The starting design was a 118-residue nanobody directed at a SET domain-containing protein from Bradyrhizobium.

Target sequence: MSQTNNVSKPPDRIYVGRSKINGFGLFSRRTITRGNVIEKLEGAVGPLATKRTIQIDRDKHLCSEYIDFLNHCCRPNARLRVEGRGIVLIAIEEIGRDRDEVTIDYNCSEYSLAESFSCRCCEPARFIGGYRHLLETGQGDYLSRIEQFALPHLLSISSEYLSHN

Starting design: EVQLVESGGRLVRTGGSLRLSCAASGSTVITYEMGWFRQAPGKEREVVALIFEGTTSTWHADFVKGRFTISRDNAKNTVYLQMNSLKPEDTAVYYCAANEDSNNKFYWGQGTQVTVSS

Folding the sequences together gives this model.
């Protein structure tokens, strides 16, 4: 299928529904076992982070029709892998059909979040500001837990940060 | 805080068109993420289309893409769903909803019945 005007193939494995976390979220049309692909999402890539983008490289931010609906959880059930000009969502816990909202940890993609917020998944709530915030505030236990899921650009930038600090 | 009243649901033949209206009061629709949902007998309520707060950006579910269009008229404080090329599987009660992002609070209308006959 040729792409026109940045229109990508609609995802056929996920759908948008009401989120118990925030607004609307993504749900699966089928149960997905740990380690399997949930869906591939493609879209436009630009240099600026916004409320509606996911960072996929130092200066590359993906905007996609369904990206807006990926909500944050500090203990998510999905991780990201960058593929071309898009992302692949991969289950890291079982995701029940029509039951479990697909969630990611924004700290695993965003170096500095365009709009930081207090999470709705922890008590007490955590401040979500991106990977940089975790480095600057010394959240070592959190960083150790998520490092295996952090996108490569974050690890590269953090290596530079730690070398100079 | 916002109150929503849907209207326009009717019996219509396959291939027909219908426009649903969602009139809001108590607050302005531009400050909410607004949407249309539907619920067929024996099924869960599902999102049909969304229009995002403060913008003209929209999203439509794949099962209605190209056939349904959500829109907002800020002057009339009203959200619409234009439904074209209707099919029997579109038969459902259609609900208007508003989500206040800051507190994840949903406000619902009472629903309007759409029935598409063969």
């Amino acid at each position: 299928m040729s792409q026109t005007n940045n229109v990508s193939k609609p995802p056929d494995r996920i759908y948008v529904g009401r989120s118990k976390i925030n607004g609307f979220g993504l749900f699966s049309r089928r149960t997905i076992t740990r380690g399997n692909v949930i869906e591939k999402l493609e879209g436009a890539v630009g240099p600026l982070a916004t409320k509606r983008t996911i960072q996929i490289d130092r200066d590359k931010h993906l905007c996609s029709e369904y990206i807006d609906f990926l909500n944050h959880c500090c203990r998510p059930n999905a991780r990201l892998r960058v593929e071309g000009r898009g992302i692949v969502l991969i289950a890291i816990e079982e995701i029940g059909r029509d039951r479990d909202e697909v969630t990611i940890d924004y700290n695993c993609s965003e170096y500095s979040l365009a709009e930081s917020f207090s999470c709705r998944c922890c008590e007490p709530a955590r401040f979500i500001g991106g990977y940089r915030h975790l480095l600057e505030t010394g959240q070592g236990d959190y960083l150790s837990r998520i490092e295996q899921f952090a996108l490569p650009h974050l690890l590269s930038i953090s290596s530079e940060y730690l070398s100079h600090n | 805080e916002v109150q929503l009243v849907e209207s326009g649901g009717r019996l219509v033949r396959t291939g027909g068109s219908l426009r649903l209206s969602c009139a809001a009061s108590g607050s302005t629709v531009i400050t909410y993420e607004m949407g249309w949902f539907r619920q067929a007998p024996g099924k869960e309520r599902e999102v049909v289309a969304l229009i995002f707060e403060g913008t003209t950006s929209t999203w439509h579910a794949d099962f209605v893409k190209g056939r349904f269009t959500i829109s907002r008229d800020n002057a009339k404080n009203t959200v619409y769903l234009q439904m074209n090329s209707l099919k029997p599987e579109d038969t459902a009660v259609y609900y208007c909803a508003a989500n206040e992002d800051s507190n994840n609070k949903f406000y619902w209308g009472q629903g309007t019945q759409v029935t598409v006959s063969s």

Every structure and outcome described here was computed, and none was measured. Residues are numbered sequentially along each chain, not by an antibody scheme.

The binder's CDR2 and nearby framework lay over a hydrophobic patch formed by target V16, F24 and F69. Its CDR3 followed the target loop from S19 to G23 and reached target R120. Salt bridges joined binder E53 to target K51 and binder K65 to target E65. All replacements were made in the binder, with this design as the initial running best.

## Candidate 1: W59G and D101Y

In CDR2, W59 lay against target V16, E65, Y66 and F69 and hydrogen-bonded to E65. In CDR3, D101 made a backbone hydrogen bond with target R120. The prediction for W59G with D101Y was a setback. No reliable pose emerged. Losing the large indole ring was a plausible cause, although the pair did not separate the two effects.

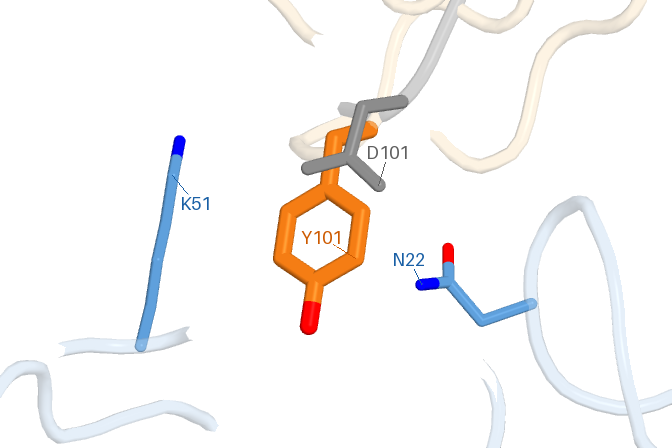
D101Y near target N22 and K51, with the old side chain gray, the new one orange and target residues blue. Throughout, dashed lines are the polar contacts of just the one model drawn; some don't hold up in repeat predictions, and the text doesn't count them.

## Candidate 2: N104T and F106L

In CDR3, N104 hydrogen-bonded to the target backbone at S19, K20 and G23 and touched N22, while F106 rested on target R18, G23 and F24. With N104T and F106L, the binder was expected to bind less readily. Its placement was uncertain, and either replacement could have loosened CDR3.

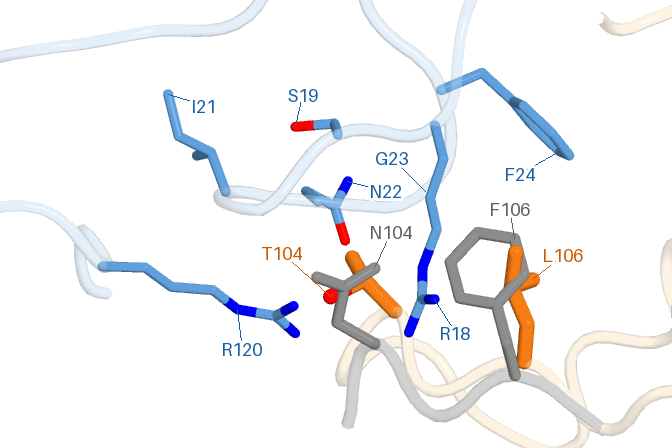
N104T and F106L laid onto the earlier design's pose, beside target R18, S19, G23 and F24.

## Candidate 3: N103Y

N103, also in CDR3, only grazed target R120. Once N103Y was introduced, the design became a weaker binder in the prediction. The complex could not be modelled with confidence, and so marginal a contact did not explain the loss.

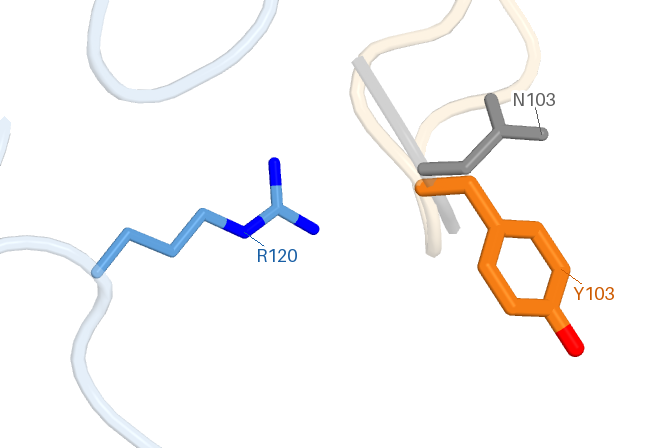
N103Y beside target R120.

## Candidate 4: N103Q

N103Q kept the amide of the residue that brushed target R120 but added a methylene group. The variant showed reduced predicted binding, again without a dependable pose. Since both tyrosine and glutamine fared worse, asparagine may have helped to shape CDR3 itself.

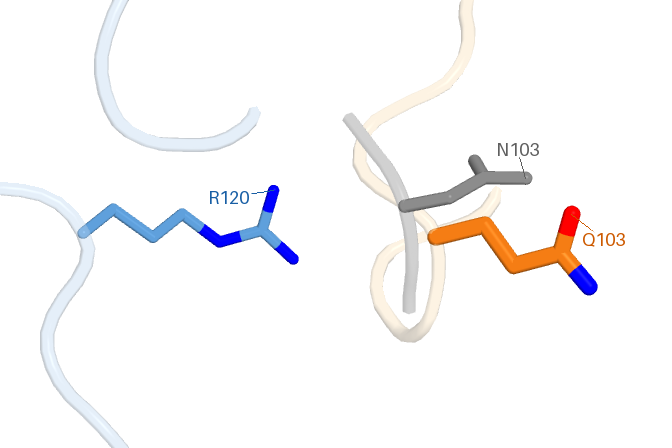
N103Q beside target R120.

## Candidate 5: N104V

N104V put a branched hydrocarbon in place of the amide that bonded to the target's S19–G23 loop. Carrying it, the binder was predicted to be weaker than the running best. Its new contacts could not be assigned, but valine's side chain cannot form hydrogen bonds, which offered a likely reason.

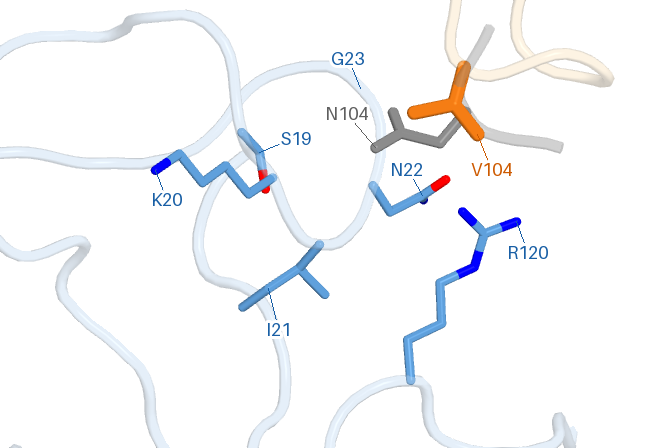
N104V with target residues S19 to G23 and R120.

## Candidate 6: W59S

Here it was W59S that was evaluated, removing the ring that covered target V16, E65, Y66 and F69. The result was computed to be a looser binder than the running best. No convincing pose was found. Serine was presumably too small and polar to cover that surface.

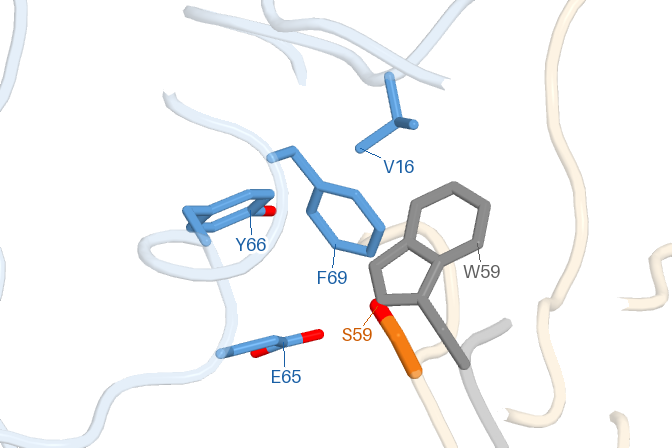
W59S with target V16, E65, Y66 and F69.

## Candidate 7: N104H

N104H exchanged the amide facing the backbone of target S19, K20 and G23 for an imidazole. In sum, it was a predicted setback, and the binding geometry remained uncertain. Histidine can form hydrogen bonds, but its bulkier ring may have placed them poorly.

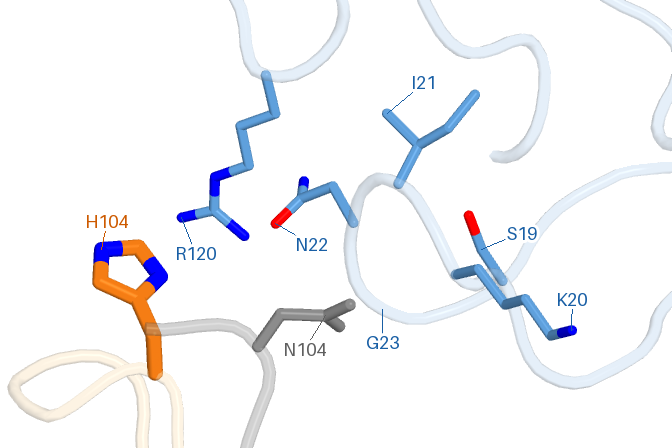
N104H laid onto the earlier design's pose, with target S19 to G23 and R120.

## Candidate 8: N104Q

N104Q moved the same loop-binding amide one carbon farther out. The binder was now predicted to engage the target less readily. No trustworthy pose resulted, but the outcome suggested that reach mattered here as well as chemistry.

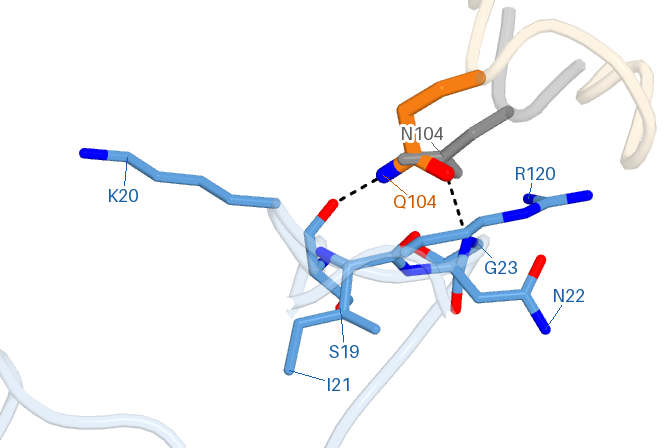
N104Q with target S19 to G23 and R120.

## Candidate 9: F106L

F106L alone replaced the aromatic ring on target R18, G23 and F24 with a smaller, aliphatic group. Once it was introduced, predicted binding weakened. The binder could not be placed reliably, though leucine probably offered less surface than the flat ring.

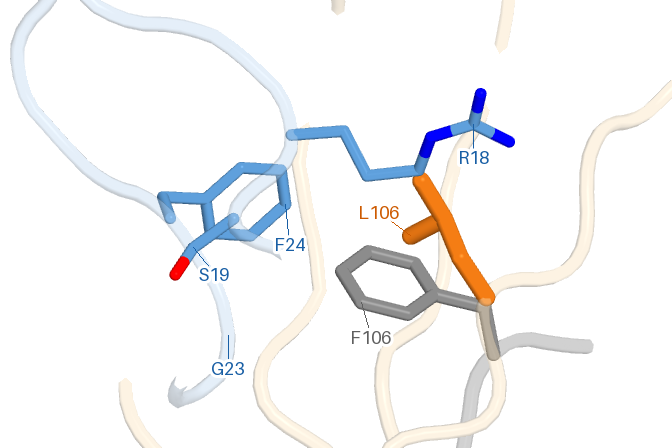
F106L with target R18, S19, G23 and F24.

## Candidate 10: S102R

S102 in CDR3 shared a backbone hydrogen bond with target R120. The S102R variant showed reduced binding in the computation and had no well-defined pose. A long cation beside the target's arginine may have caused repulsion or crowding. The starting design remained the running best.

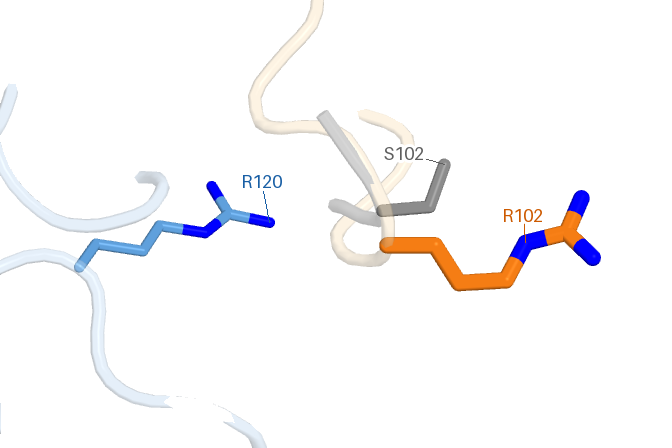
S102R beside target R120.

## Candidate 11: L50V

L50V shortened a CDR2 side chain that sat on target F24 and F69. Carrying it, the binder was predicted to be far stronger than the running best, and the replacement was carried forward.

V50 kept both contacts. Binder V47 now reached target G17 and binder F52 reached target D68, although binder D62 lost its hydrogen bond to target Y66 and approached the like-charged target D12. The smaller side chain probably let the surrounding surfaces settle closer together.

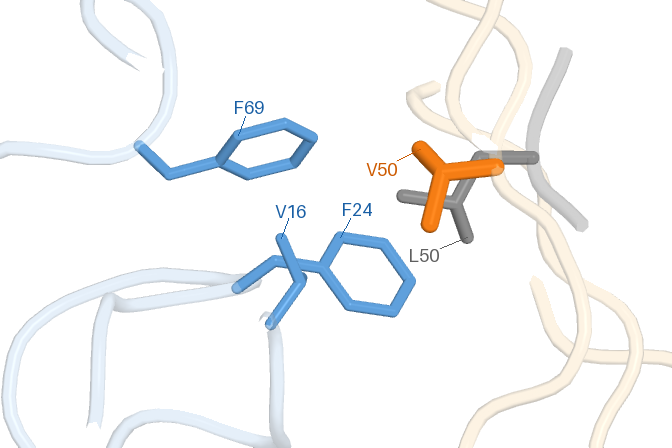
L50V with target V16, F24 and F69.

## Candidate 12: D101Y

In the new running best, D101 hydrogen-bonded to target N22 and kept its backbone bond with R120. Evaluated alone, D101Y gave a binder predicted to be about as tight, and it was not retained. Tyrosine leaned on target N22 but made neither bond, and binder D62 lost contact with target D12. The new packing may have offset those losses.

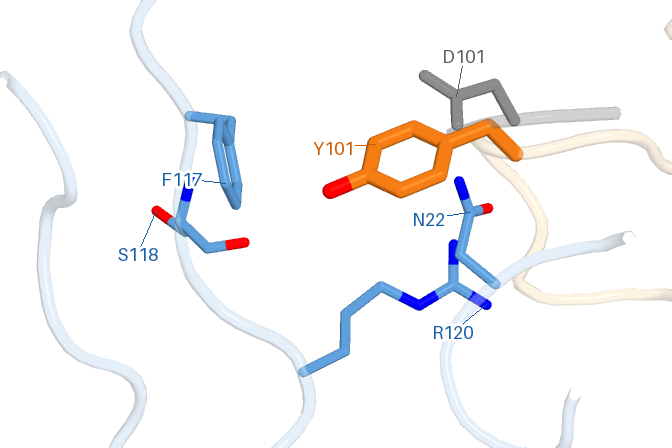
D101Y with target N22, F117, S118 and R120.

## Candidate 13: F106L

F106L was next applied to the V50 design, where the ring still touched target R18, G23 and F24. The computed verdict was a setback. Leucine reached only R18, binder N104 lost its bond to target G23, and binder D62 left target D12. The ring therefore seemed both to fill its site and to steady the neighbouring loop contact.

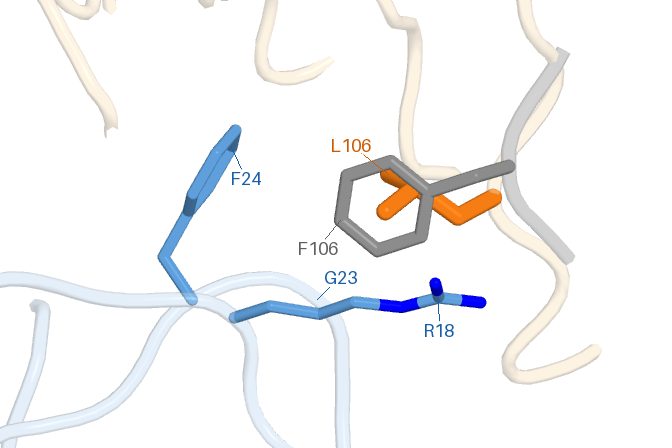
F106L with target R18, G23 and F24.

## Candidate 14: E33T

In CDR1, E33 lay against target F24. With E33T, the binder was expected to bind more readily, and it became the running best. Threonine kept that contact, while the salt bridge from binder E53 to target K51 and the hydrogen bond from binder D101 to target N22 disappeared. Removing a charge from beside a hydrophobic ring may have outweighed both losses.

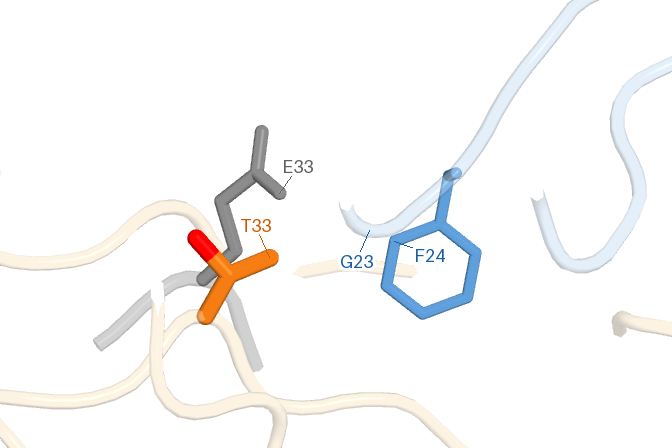
E33T with target G23 and F24.

## Candidate 15: W59Y and D101Q

W59 still covered target V16, E65, Y66 and F69, and D101 retained its backbone bond with target R120. Once W59Y and D101Q were introduced, the design became a tighter binder in the prediction, and both were kept.

The new residues had the same partners as the old, so the contacts did not explain the gain. A better-fitting ring or the removal of a charge might have helped, but neither replacement could be credited alone.

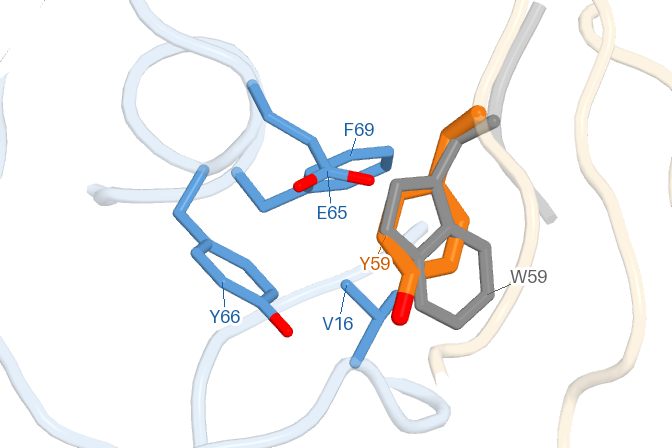
W59Y with target V16, E65, Y66 and F69.

## Candidate 16: F52R and F106I

Binder F52, in CDR2, rested on target R52, D68 and F69, and binder F106 on target R18, G23 and F24. The variant with F52R and F106I showed reduced predicted binding.

The new arginine kept its neighbours and formed a salt bridge with target D68, but lay near the positive target R52. Isoleucine touched only target R18. Binder N104 traded its bond to target S19 for one to I21, while binder Y59 gained a hydrogen bond to target V16 and binder K65 a salt bridge to target D12. Repulsion, lost aromatic packing or both apparently outweighed the additions.

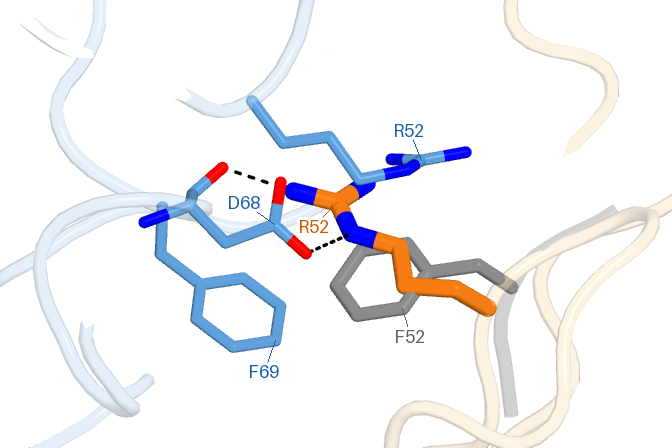
Binder F52R with target R52, D68 and F69.

## Candidate 17: S102D and N104P

S102 had its backbone bond with target R120, and N104 held the target's S19–G23 loop. Carrying S102D and N104P, the binder was expected to be weaker than the running best.

D102 preserved the backbone bond, but proline merely skimmed the loop. Binder N103 gained backbone bonds with target N22 and G23, and binder Q101 lost its bond with target R120. The missing amide was the likelier cause, though S102D was not tested alone.

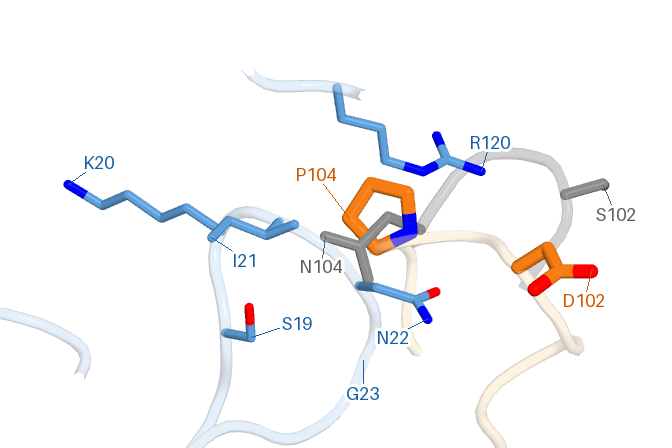
N104P and S102D with target S19 to G23 and R120.

## Candidate 18: Y59W and N104D

Y59 lay on target V16, E65, Y66 and F69, while N104 bonded to the target backbone at S19, K20 and G23. When Y59W and N104D were evaluated, the result was computed to be a far looser binder than the running best.

Tryptophan touched the same residues. Aspartate still met target N22 and bonded to G23, but lost the bonds to S19 and K20. A carboxylate cannot donate hydrogen bonds and is costly to bury, which probably mattered, although the return to tryptophan may have contributed.

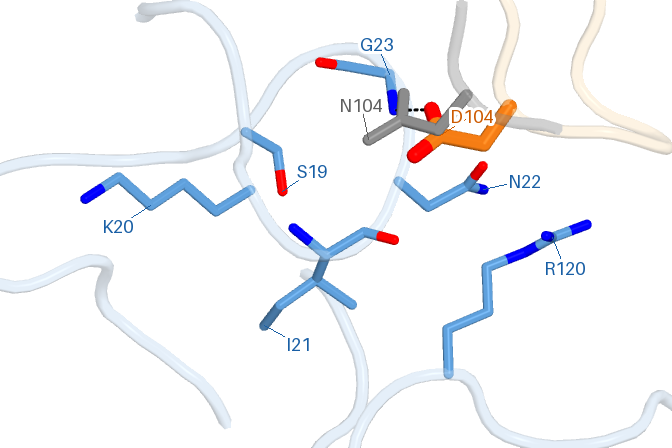
N104D with target S19 to G23 and R120.

## What the predictions favored

The best design overall was candidate 15, which carried E33T, L50V, W59Y and D101Q and was predicted, with a confidently modelled interface, to bind far better than the start.

Final design: EVQLVESGGRLVRTGGSLRLSCAASGSTVITYTMGWFRQAPGKEREVVAVIFEGTTSTYHADFVKGRFTISRDNAKNTVYLQMNSLKPEDTAVYYCAANEQSNNKFYWGQGTQVTVSS

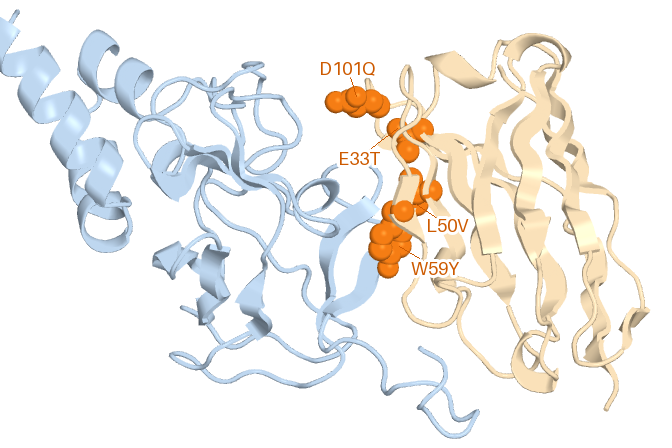
The final complex, with the target pale blue, the binder pale orange and side chains that differ from the start as orange spheres.

The predictions favored compact, uncharged side chains against target F24: valine at binder position 50, which gave the largest gain, and threonine at 33, alongside framework F37 and V47. Aromatic binder residues flanked them, with F52 and Y59 around target F69, and F106 across target R18, G23 and F24. The target's S19–G23 loop was best served by asparagine at binder position 104, apparently for its short reach and hydrogen-bond donation. Binder position 101 was more tolerant, accepting tyrosine and, together with W59Y, glutamine.

The predictions argued against a tiny side chain at binder position 59, an aliphatic one at 106, arginine at 102 and possibly at 52, and every replacement tried for N103 or N104. Close fit and well-placed bonds to the target's backbone appeared to count for more than additional salt bridges.